Target, a predicted metal-binding protein from Bacillota: MKNIAILTCLKANDVCTGASCLDAFYNKKGFFTQYTNDDTKLVAFWTCNGCDEVLLNNQEGLLEKLERILSVKTDIVHVGICTEIIDEQTHKKVLCPKIQEIVDFLQKNNIKVVFGTHK

Starting nanobody: DVQLVESGGGLVQPGGSLRLSCAASGFTDDDNTMGWFRQAPGKEREFIGAIVVRTDWTFYAVSVKGRFTISRDNSKNTLYLQMNSLRPEDTAVYYCAARPISLDERDRKDYWGQGTLVTVSS

Modelled complex:
């Protein structure tokens, strides 16, 4: 049994229902094809706390989210492509700084991070 | 049983520094978070910051970031709050708290100390 979580960008919720990520997870498509021979459980579908300065400052809320990810014994977090932004200076895709902070925490806690869901 | 005992509170002048300690006992592993909260008279309890014990990863409320530092004693079982550049609005009862990273007892079980008073006044 592998406990899988999906992490997406809060701002994407304006237009995204998560349907493509969920379809890929349940049908073992895209980046979930690696689990073809595994039992998997989706333990969380979650986001950062957003990019607004007021929401950025809710460190207690972020801690609570991270505690829950640890408590459900998450093995692997798949990070959706919606978490990437274009760096205006280099014109390259980079991970959103807030998502990067979460990824760093996950890796420090020995949780595998995979960049990709349905694509 | 988990027990948390704060110490180090007192009266300090604006701009001063103070170090709070939280002696912890009764933990059986390092799968927990520890942190500091404060409550001024007539106000709601406010999160100050926390540390994930296994990794020493820290979190700070914006109101104290850059002024307060959370650390743990490597010899074990003591959490510290170093408070610098203190202001009158930092006056409050400061509480040490701990929370196991586990689903075994409801969603969570918080442990709290009795609190230590910090007064910032000229």
């Amino acid at each position: 049994m592998k406990n899988i979580a999906i992490l997406t960008c809060l701002k994407a919720n304006d237009v995204c229902t998560g349907a493509s990520c969920l379809d890929a997870f349940y049908n073992k498509k895209g980046f979930f094809t690696q689990y073809t021979n595994d039992d998997t459980k989706l333990v969380a579908f979650w986001t950062c706390n957003g990019c607004d300065e007021v929401l950025l400052n809710n460190q207690e809320g972020l801690l609570e989210k991270l505690e829950r990810i640890l408590s459900v014994k998450t093995d692997i977090v798949h990070v959706g492509i919606c978490t990437e932004i274009i760096d205006e200076q280099t014109h390259k895709k980079v991970l959103c700084p807030k998502i990067q902070e979460i990824v760093d925490f996950l890796q420090k806690n020995n949780i595998k991070v995979v960049f990709g869901t349905h694509k | 049983d988990v027990q948390l005992v704060e110490s180090g509170g007192g009266l300090v002048q604006p701009g001063g520094s103070l170090r709070l300690s939280c002696a912890a006992s009764g933990f059986t592993d390092d799968d927990n978070t520890m942190g500091w909260f404060r409550q001024a008279p007539g106000k709601e309890r406010e999160f100050i910051g926390a540390i994930v014990v296994r990794t020493d990863w820290t979190f700070y409320a914006v109101s104290v970031k850059g002024r307060f530092t959370i650390s743990r004693d490597n010899s074990k079982n003591t959490l510290y709050l170093q408070m610098n550049s203190l202001r009158p609005e930092d006056t409050a009862v400061y509480y040490c708290a701990a929370r196991p990273i586990s689903l075994d007892e409801r969603d969570r079980k918080d442990y709290w100390g009795q609190g230590t008073l910090v007064t910032v006044s000229s």

The site is mostly helical, with the target's hydrophobic Leu62, Leu63, Leu66, Leu70 and Phe105 lying among charged residues such as Glu64, Glu67, Arg68 and Lys108. All structures and binding effects here are computed, and none has been measured. Numbering runs sequentially along each chain and follows no antibody scheme. Each candidate changes the baseline, the best nanobody so far, and is compared with it. Changes carry forward only where stated.

Problem: What does Trp57Leu, in CDR2, do to the starting design?

Solution: It gives a far poorer predicted binder. Trp57 rests against target Asp104, Phe105 and Lys108, and with leucine no reliable complex emerges. The smaller side chain probably cannot cover the same surface.

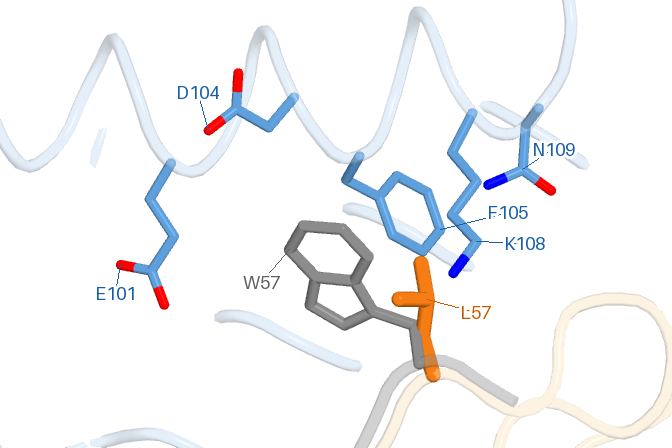
Trp57Leu near target Asp104, Phe105 and Lys108, with the old side chain gray, the new one orange and target residues blue. Here and below, any dashes link polar atoms that lie close in one sampled model; some don't hold up in repeat predictions, and the text doesn't count them.

Problem: How do Thr33Ser, Phe59Arg and Arg99Asp, one in each CDR, fare together?

Solution: This candidate is a much poorer predicted binder, with no dependable placement. In the baseline, Thr33 hydrogen-bonds to target Glu67, Arg99 forms a salt bridge with it, and Phe59 covers the hydrophobic patch. Charge repulsion or a buried arginine could each be responsible.

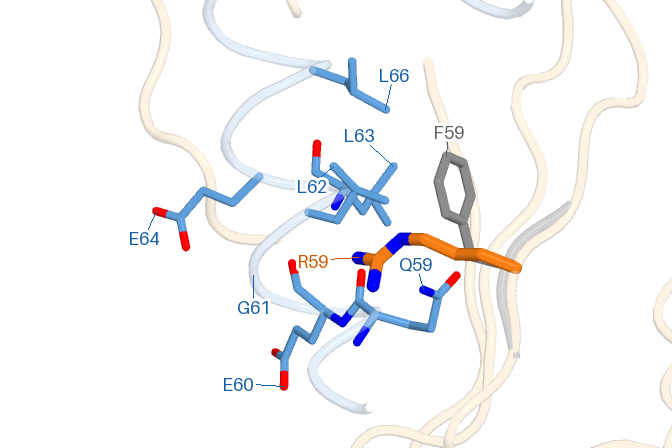
Phe59Arg, laid onto the baseline pose, near target Leu62, Leu63 and Leu66.

Problem: What follows from Trp57Lys with Ser102Gly and Leu103Asn in CDR3?

Solution: The result is a far poorer predicted binder that cannot be placed with confidence. Ser102 had grazed target Ser71, while Leu103 lay against target Ser71 and Val72. Losing the tryptophan may be enough to explain the drop.

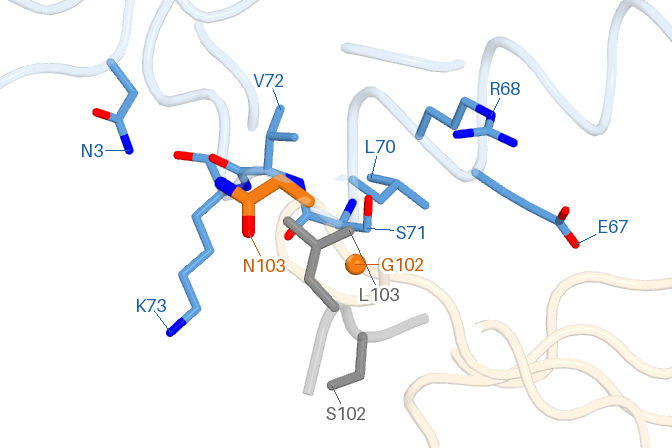
Leu103Asn and Ser102Gly, laid onto the baseline pose, near target Ser71 and Val72.

Problem: What is the effect of Arg99Asn and Asp107Thr, both in CDR3?

Solution: They make a much poorer predicted binder, of uncertain pose. Asp107 has no stable contact, so suspicion falls on position 99, where neutral asparagine cannot form the salt bridge to target Glu67.

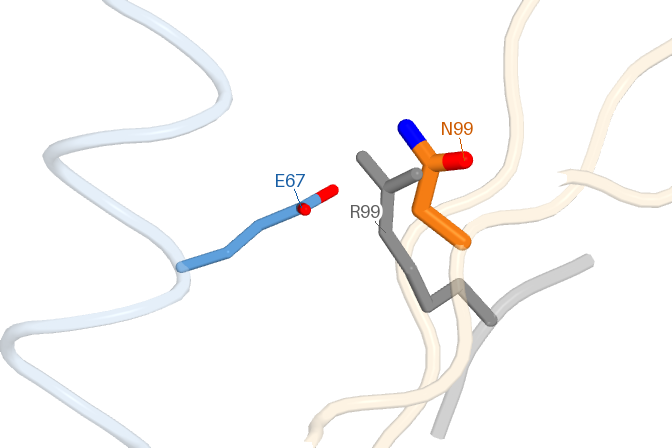
Arg99Asn beside target Glu67.

Problem: How does Phe59Met fare alone?

Solution: It is a better predicted binder and becomes the baseline. Methionine keeps target Leu62 and Leu63, gives up Leu66 and Phe105, and adds Gln59. Nearby, binder Ala50 reaches target Leu63, binder Trp57 trades target Asp104 for Leu66, and binder Val52 loses its packing against target Phe105. A slimmer side chain may let its neighbours settle more comfortably.

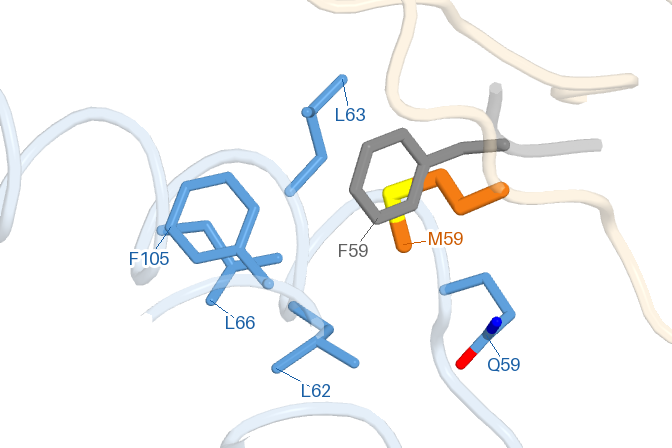
Phe59Met among target Gln59, Leu62, Leu63, Leu66 and Phe105.

Problem: What happens with Thr33Val, Thr55Ser in CDR2, and Leu103Glu?

Solution: A better predicted binder results, and all three carry forward. Val33 loses the hydrogen bond to target Glu67 but touches both it and Leu63, from which binder Ala50 withdraws. Ser55 stays against target Lys108 and adds a hydrogen bond to Asn109. Binder residue 103 shifts from target Val72 to Lys73, plausibly a good neighbour for an acid. No single change can take the credit.

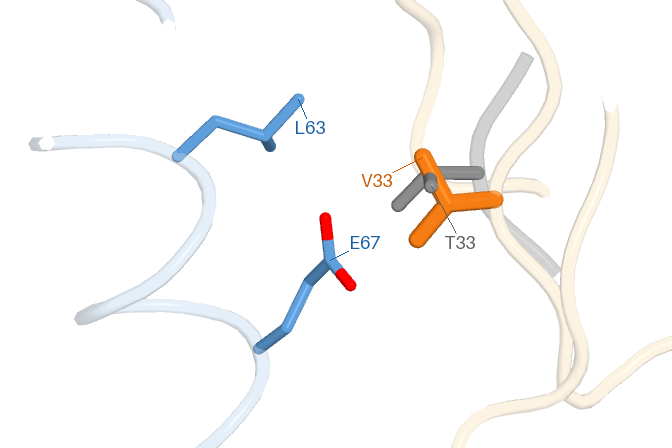
Thr33Val beside target Leu63 and Glu67.

Problem: How do Arg54Ala in CDR2, Trp57Phe and Ser102Thr compare with this baseline?

Solution: The candidate is a poorer predicted binder. Phe57 retains target Phe105 and Lys108 but misses Asp104, which tryptophan reaches in this baseline. Ala54 loses faint contacts with target Leu70 and Asn109, and Thr102 lacks serine's backbone hydrogen bond to target Ser71. Any of these losses might contribute.

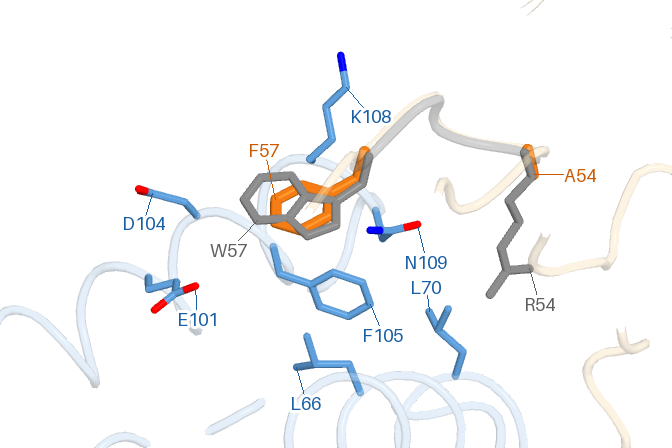
Trp57Phe and Arg54Ala near target Leu70, Asp104, Phe105 and Lys108.

Problem: What do Val33Tyr and Trp57Tyr produce?

Solution: They produce a far poorer predicted binder with no trustworthy pose. Tyrosine may crowd the space valine fills against target Leu63 and Glu67, or substitute badly for tryptophan against target Phe105.

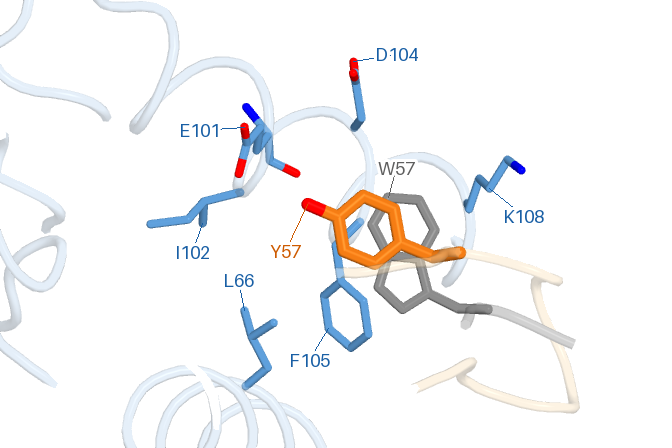
Trp57Tyr near target Asp104, Phe105 and Lys108.

Problem: How does the CDR3 pair Arg99Ser and Ile101Met fare?

Solution: It is a much poorer predicted binder, and its placement is unresolved. Serine cannot replace the salt bridge to target Glu67, and methionine may disturb the fit isoleucine had against target Leu70 and Ser71.

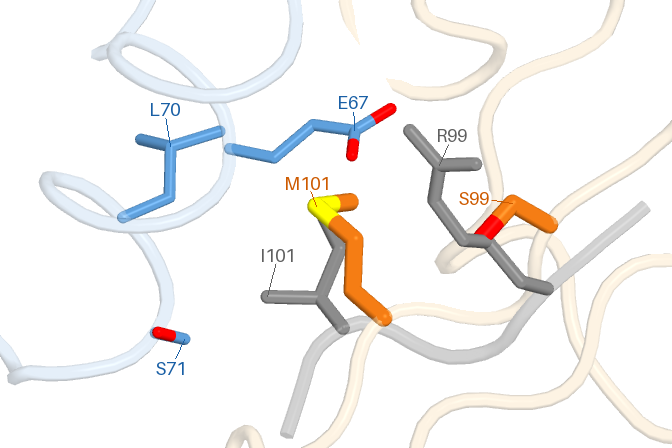
Ile101Met and Arg99Ser near target Glu67, Leu70 and Ser71.

Problem: What comes of Ser55Met with Glu103Ser?

Solution: This is a far poorer predicted binder, lacking a reliable pose. Methionine adds bulk beside target Lys108 and has no hydroxyl to offer Asn109. The other change removes the acid beside target Lys73, so the cause is ambiguous.

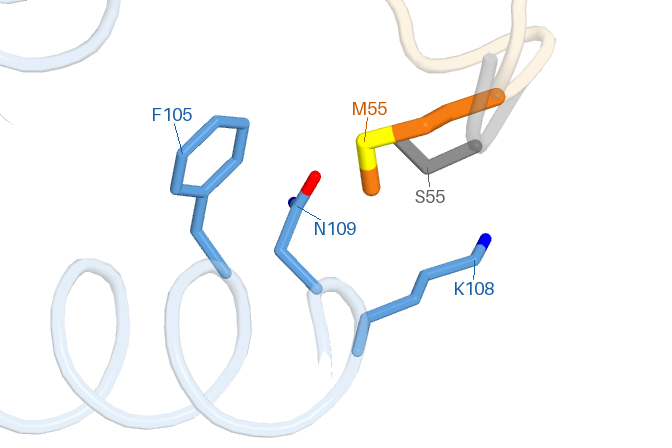
Ser55Met near target Phe105, Lys108 and Asn109.

Problem: What do Ser102Ala and Glu103Arg do?

Solution: They give a comparable predicted binder, and the baseline stays. Ala102 loses the backbone hydrogen bond to target Ser71, while Arg103 leaves target Lys73 and makes a backbone hydrogen bond with Arg68. A negative charge at binder position 103 therefore seems dispensable.

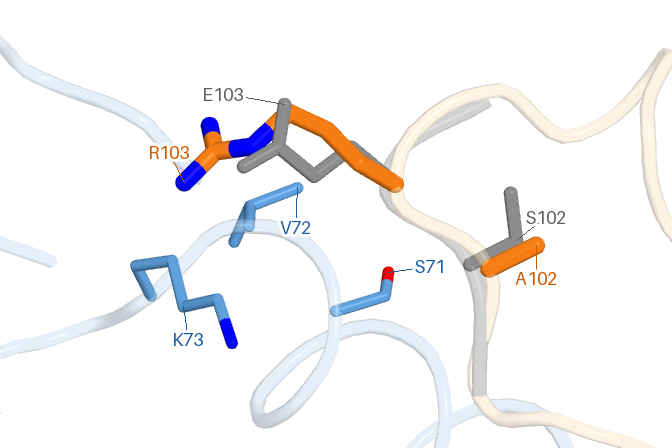
Glu103Arg and Ser102Ala near target Ser71, Val72 and Lys73.

Problem: Where do Val33Thr and Ser102Val lead?

Solution: They lead to a better predicted binder, which becomes the baseline. Thr33 recovers its hydrogen bond to target Glu67, and binder Ala50 returns to target Leu63. Val102 gives up the backbone hydrogen bond and only brushes target Arg68 and Ser71. The restored hydroxyl may help, but its effect is not isolated.

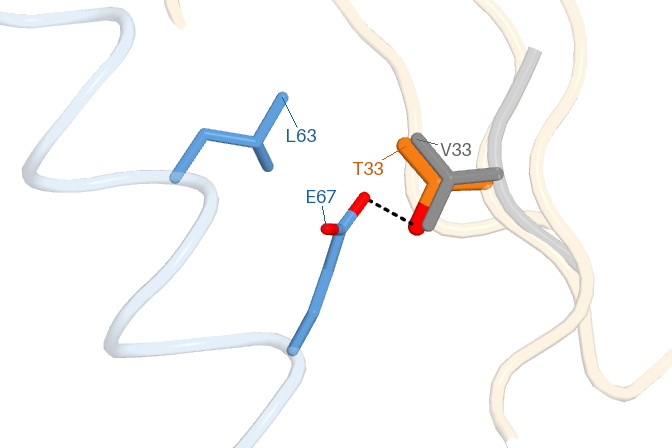
Val33Thr beside target Leu63 and Glu67.

Problem: How does a candidate with Arg99Pro and Val102Gly compare?

Solution: It is a far poorer predicted binder and finds no convincing pose. Proline cannot pair with target Glu67. Val102 had little contact to lose, though both changes could reshape CDR3.

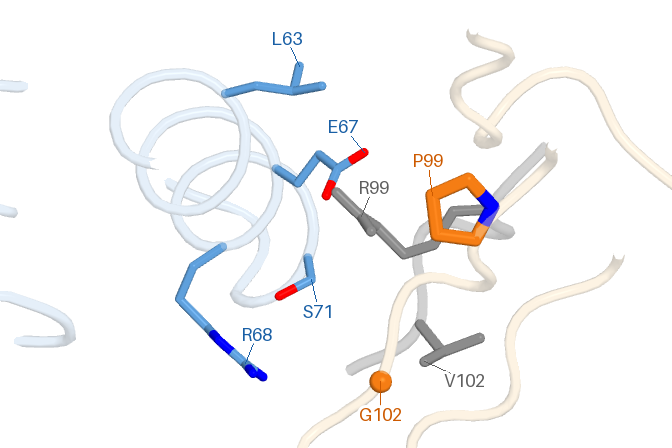
Val102Gly and Arg99Pro near target Glu67, Arg68 and Ser71.

Problem: What does Met59Ile do alone?

Solution: It yields a roughly equal predicted binder, so methionine stays. Isoleucine meets the same target residues, Gln59, Leu62 and Leu63, although binder Ala50 loses target Leu63. Either nonaromatic hydrophobic side chain appears to suit this patch.

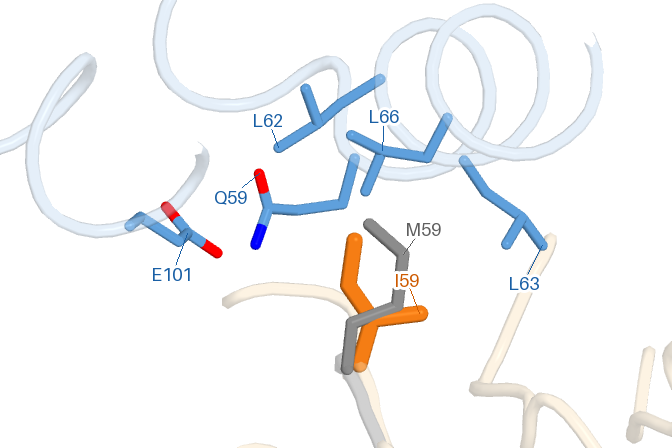
Met59Ile among target Gln59, Leu62 and Leu63.

Problem: What results from Thr33Arg, Arg99Asn and, in the binder's CDR3, Asp104Gln?

Solution: The combination is a much poorer predicted binder, with no settled placement. Binder Asp104 has no lasting contact, but Thr33 and Arg99 both hold target Glu67. An arginine at position 33 apparently does not make up for their loss.

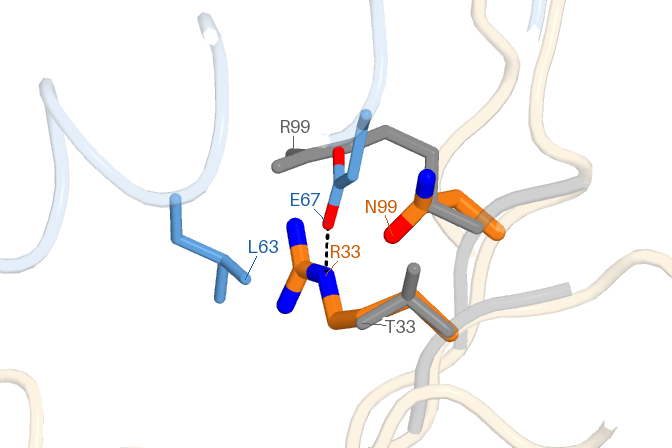
Thr33Arg and Arg99Asn beside target Leu63 and Glu67.

Problem: How do Ser55Gln and Val102Phe fare?

Solution: Together they make a far poorer predicted binder. Gln55 keeps a hydrogen bond to target Asn109, touches Leu70 and makes a backbone hydrogen bond with Lys108. Phe102 lies against target Arg68 and makes one with Ser71. Binder Asp56 and Ile101 also gain contacts, while Ala50 loses target Leu63. The contacts do not explain this drop.

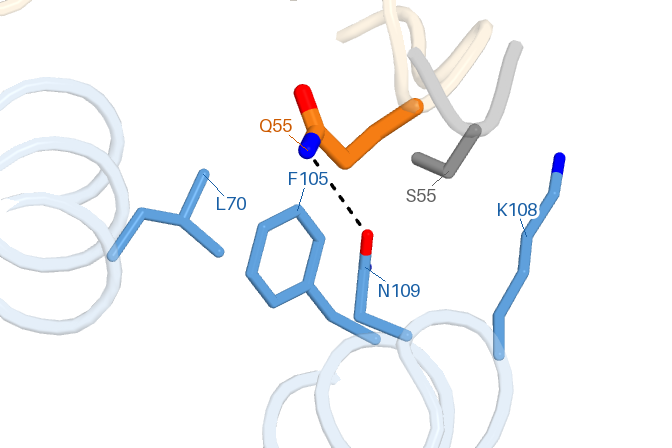
Ser55Gln near target Leu70, Lys108 and Asn109.

Problem: What is the effect of Thr33Val, Val52Ile in CDR2 and Glu105Tyr in CDR3?

Solution: The candidate is a similar predicted binder and is not kept. Ile52 packs against target Leu63, Leu70 and Phe105, where valine made only glancing contact, and binder Arg99 adds a salt bridge to target Glu64. However, Val33 loses the hydrogen bond to target Glu67, and Tyr105 the salt bridge to target Arg68. Gains and losses may cancel.

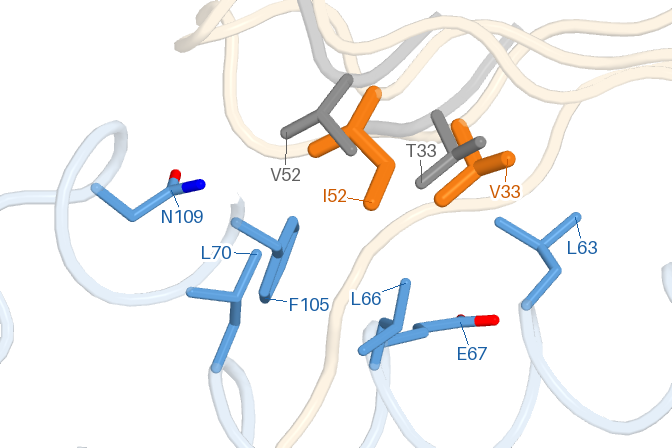
Val52Ile and Thr33Val near target Leu63, Glu67, Leu70 and Phe105.

Problem: What follows from Val102Tyr and Arg108Tyr in CDR3?

Solution: A poorer predicted binder follows. Tyr102 gains contact with target Leu70, Ser71 and Lys73, but Tyr108 loses arginine's salt bridge to target Glu64, and binder Glu105 loses its own to target Arg68. The new packing probably cannot repay those charge pairs.

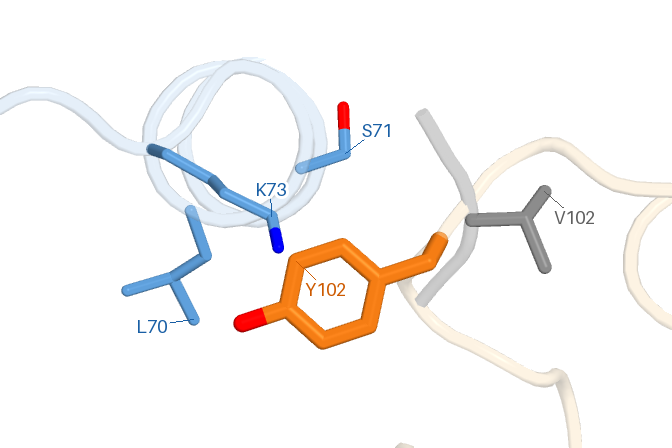
Val102Tyr near target Leu70, Ser71 and Lys73.

The best design overall carries Thr55Ser, Phe59Met, Ser102Val and Leu103Glu. It is a far better predicted binder than the start, and its interface is modelled with moderate confidence.

Its sequence: DVQLVESGGGLVQPGGSLRLSCAASGFTDDDNTMGWFRQAPGKEREFIGAIVVRSDWTMYAVSVKGRFTISRDNSKNTLYLQMNSLRPEDTAVYYCAARPIVEDERDRKDYWGQGTLVTVSS

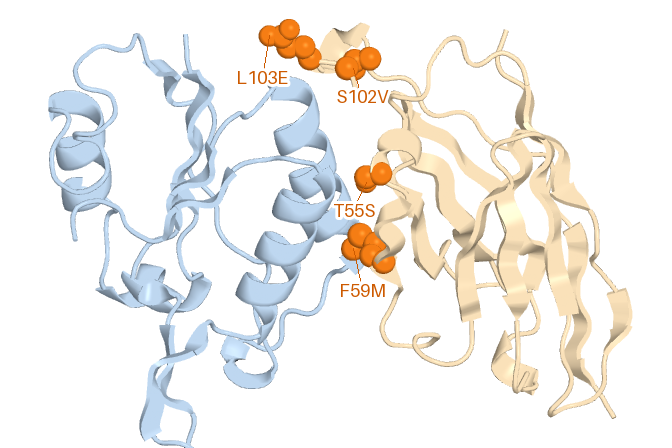
The whole final complex, with the target pale blue, the binder pale orange and side chains that differ from the start as orange spheres.

Against this target, the predictions favor hydrophobic packing accompanied by matched charges. On the binder, that means tryptophan at 57 against target Phe105 and Lys108, and methionine or isoleucine at 59 against target Leu62 and Leu63. Binder Phe47, in the framework, and Ile101 extend the packing over target Leu63 and Leu70.

The favored polar contacts pair binder Arg99 with target Glu67, binder Arg108 with target Glu64 and, less decisively, binder Glu105 with target Arg68. Every candidate lacking Arg99 is a far poorer predicted binder, though each has other changes too. Small side chains appear to suit binder positions 33 (threonine or valine) and 55 (serine or threonine), while 103 tolerates either charge.

The predictions argue against replacing Trp57 or Arg99 and, on the weaker evidence of combined changes, against bulky residues at binder positions 33, 55 and 102, even where they add contacts.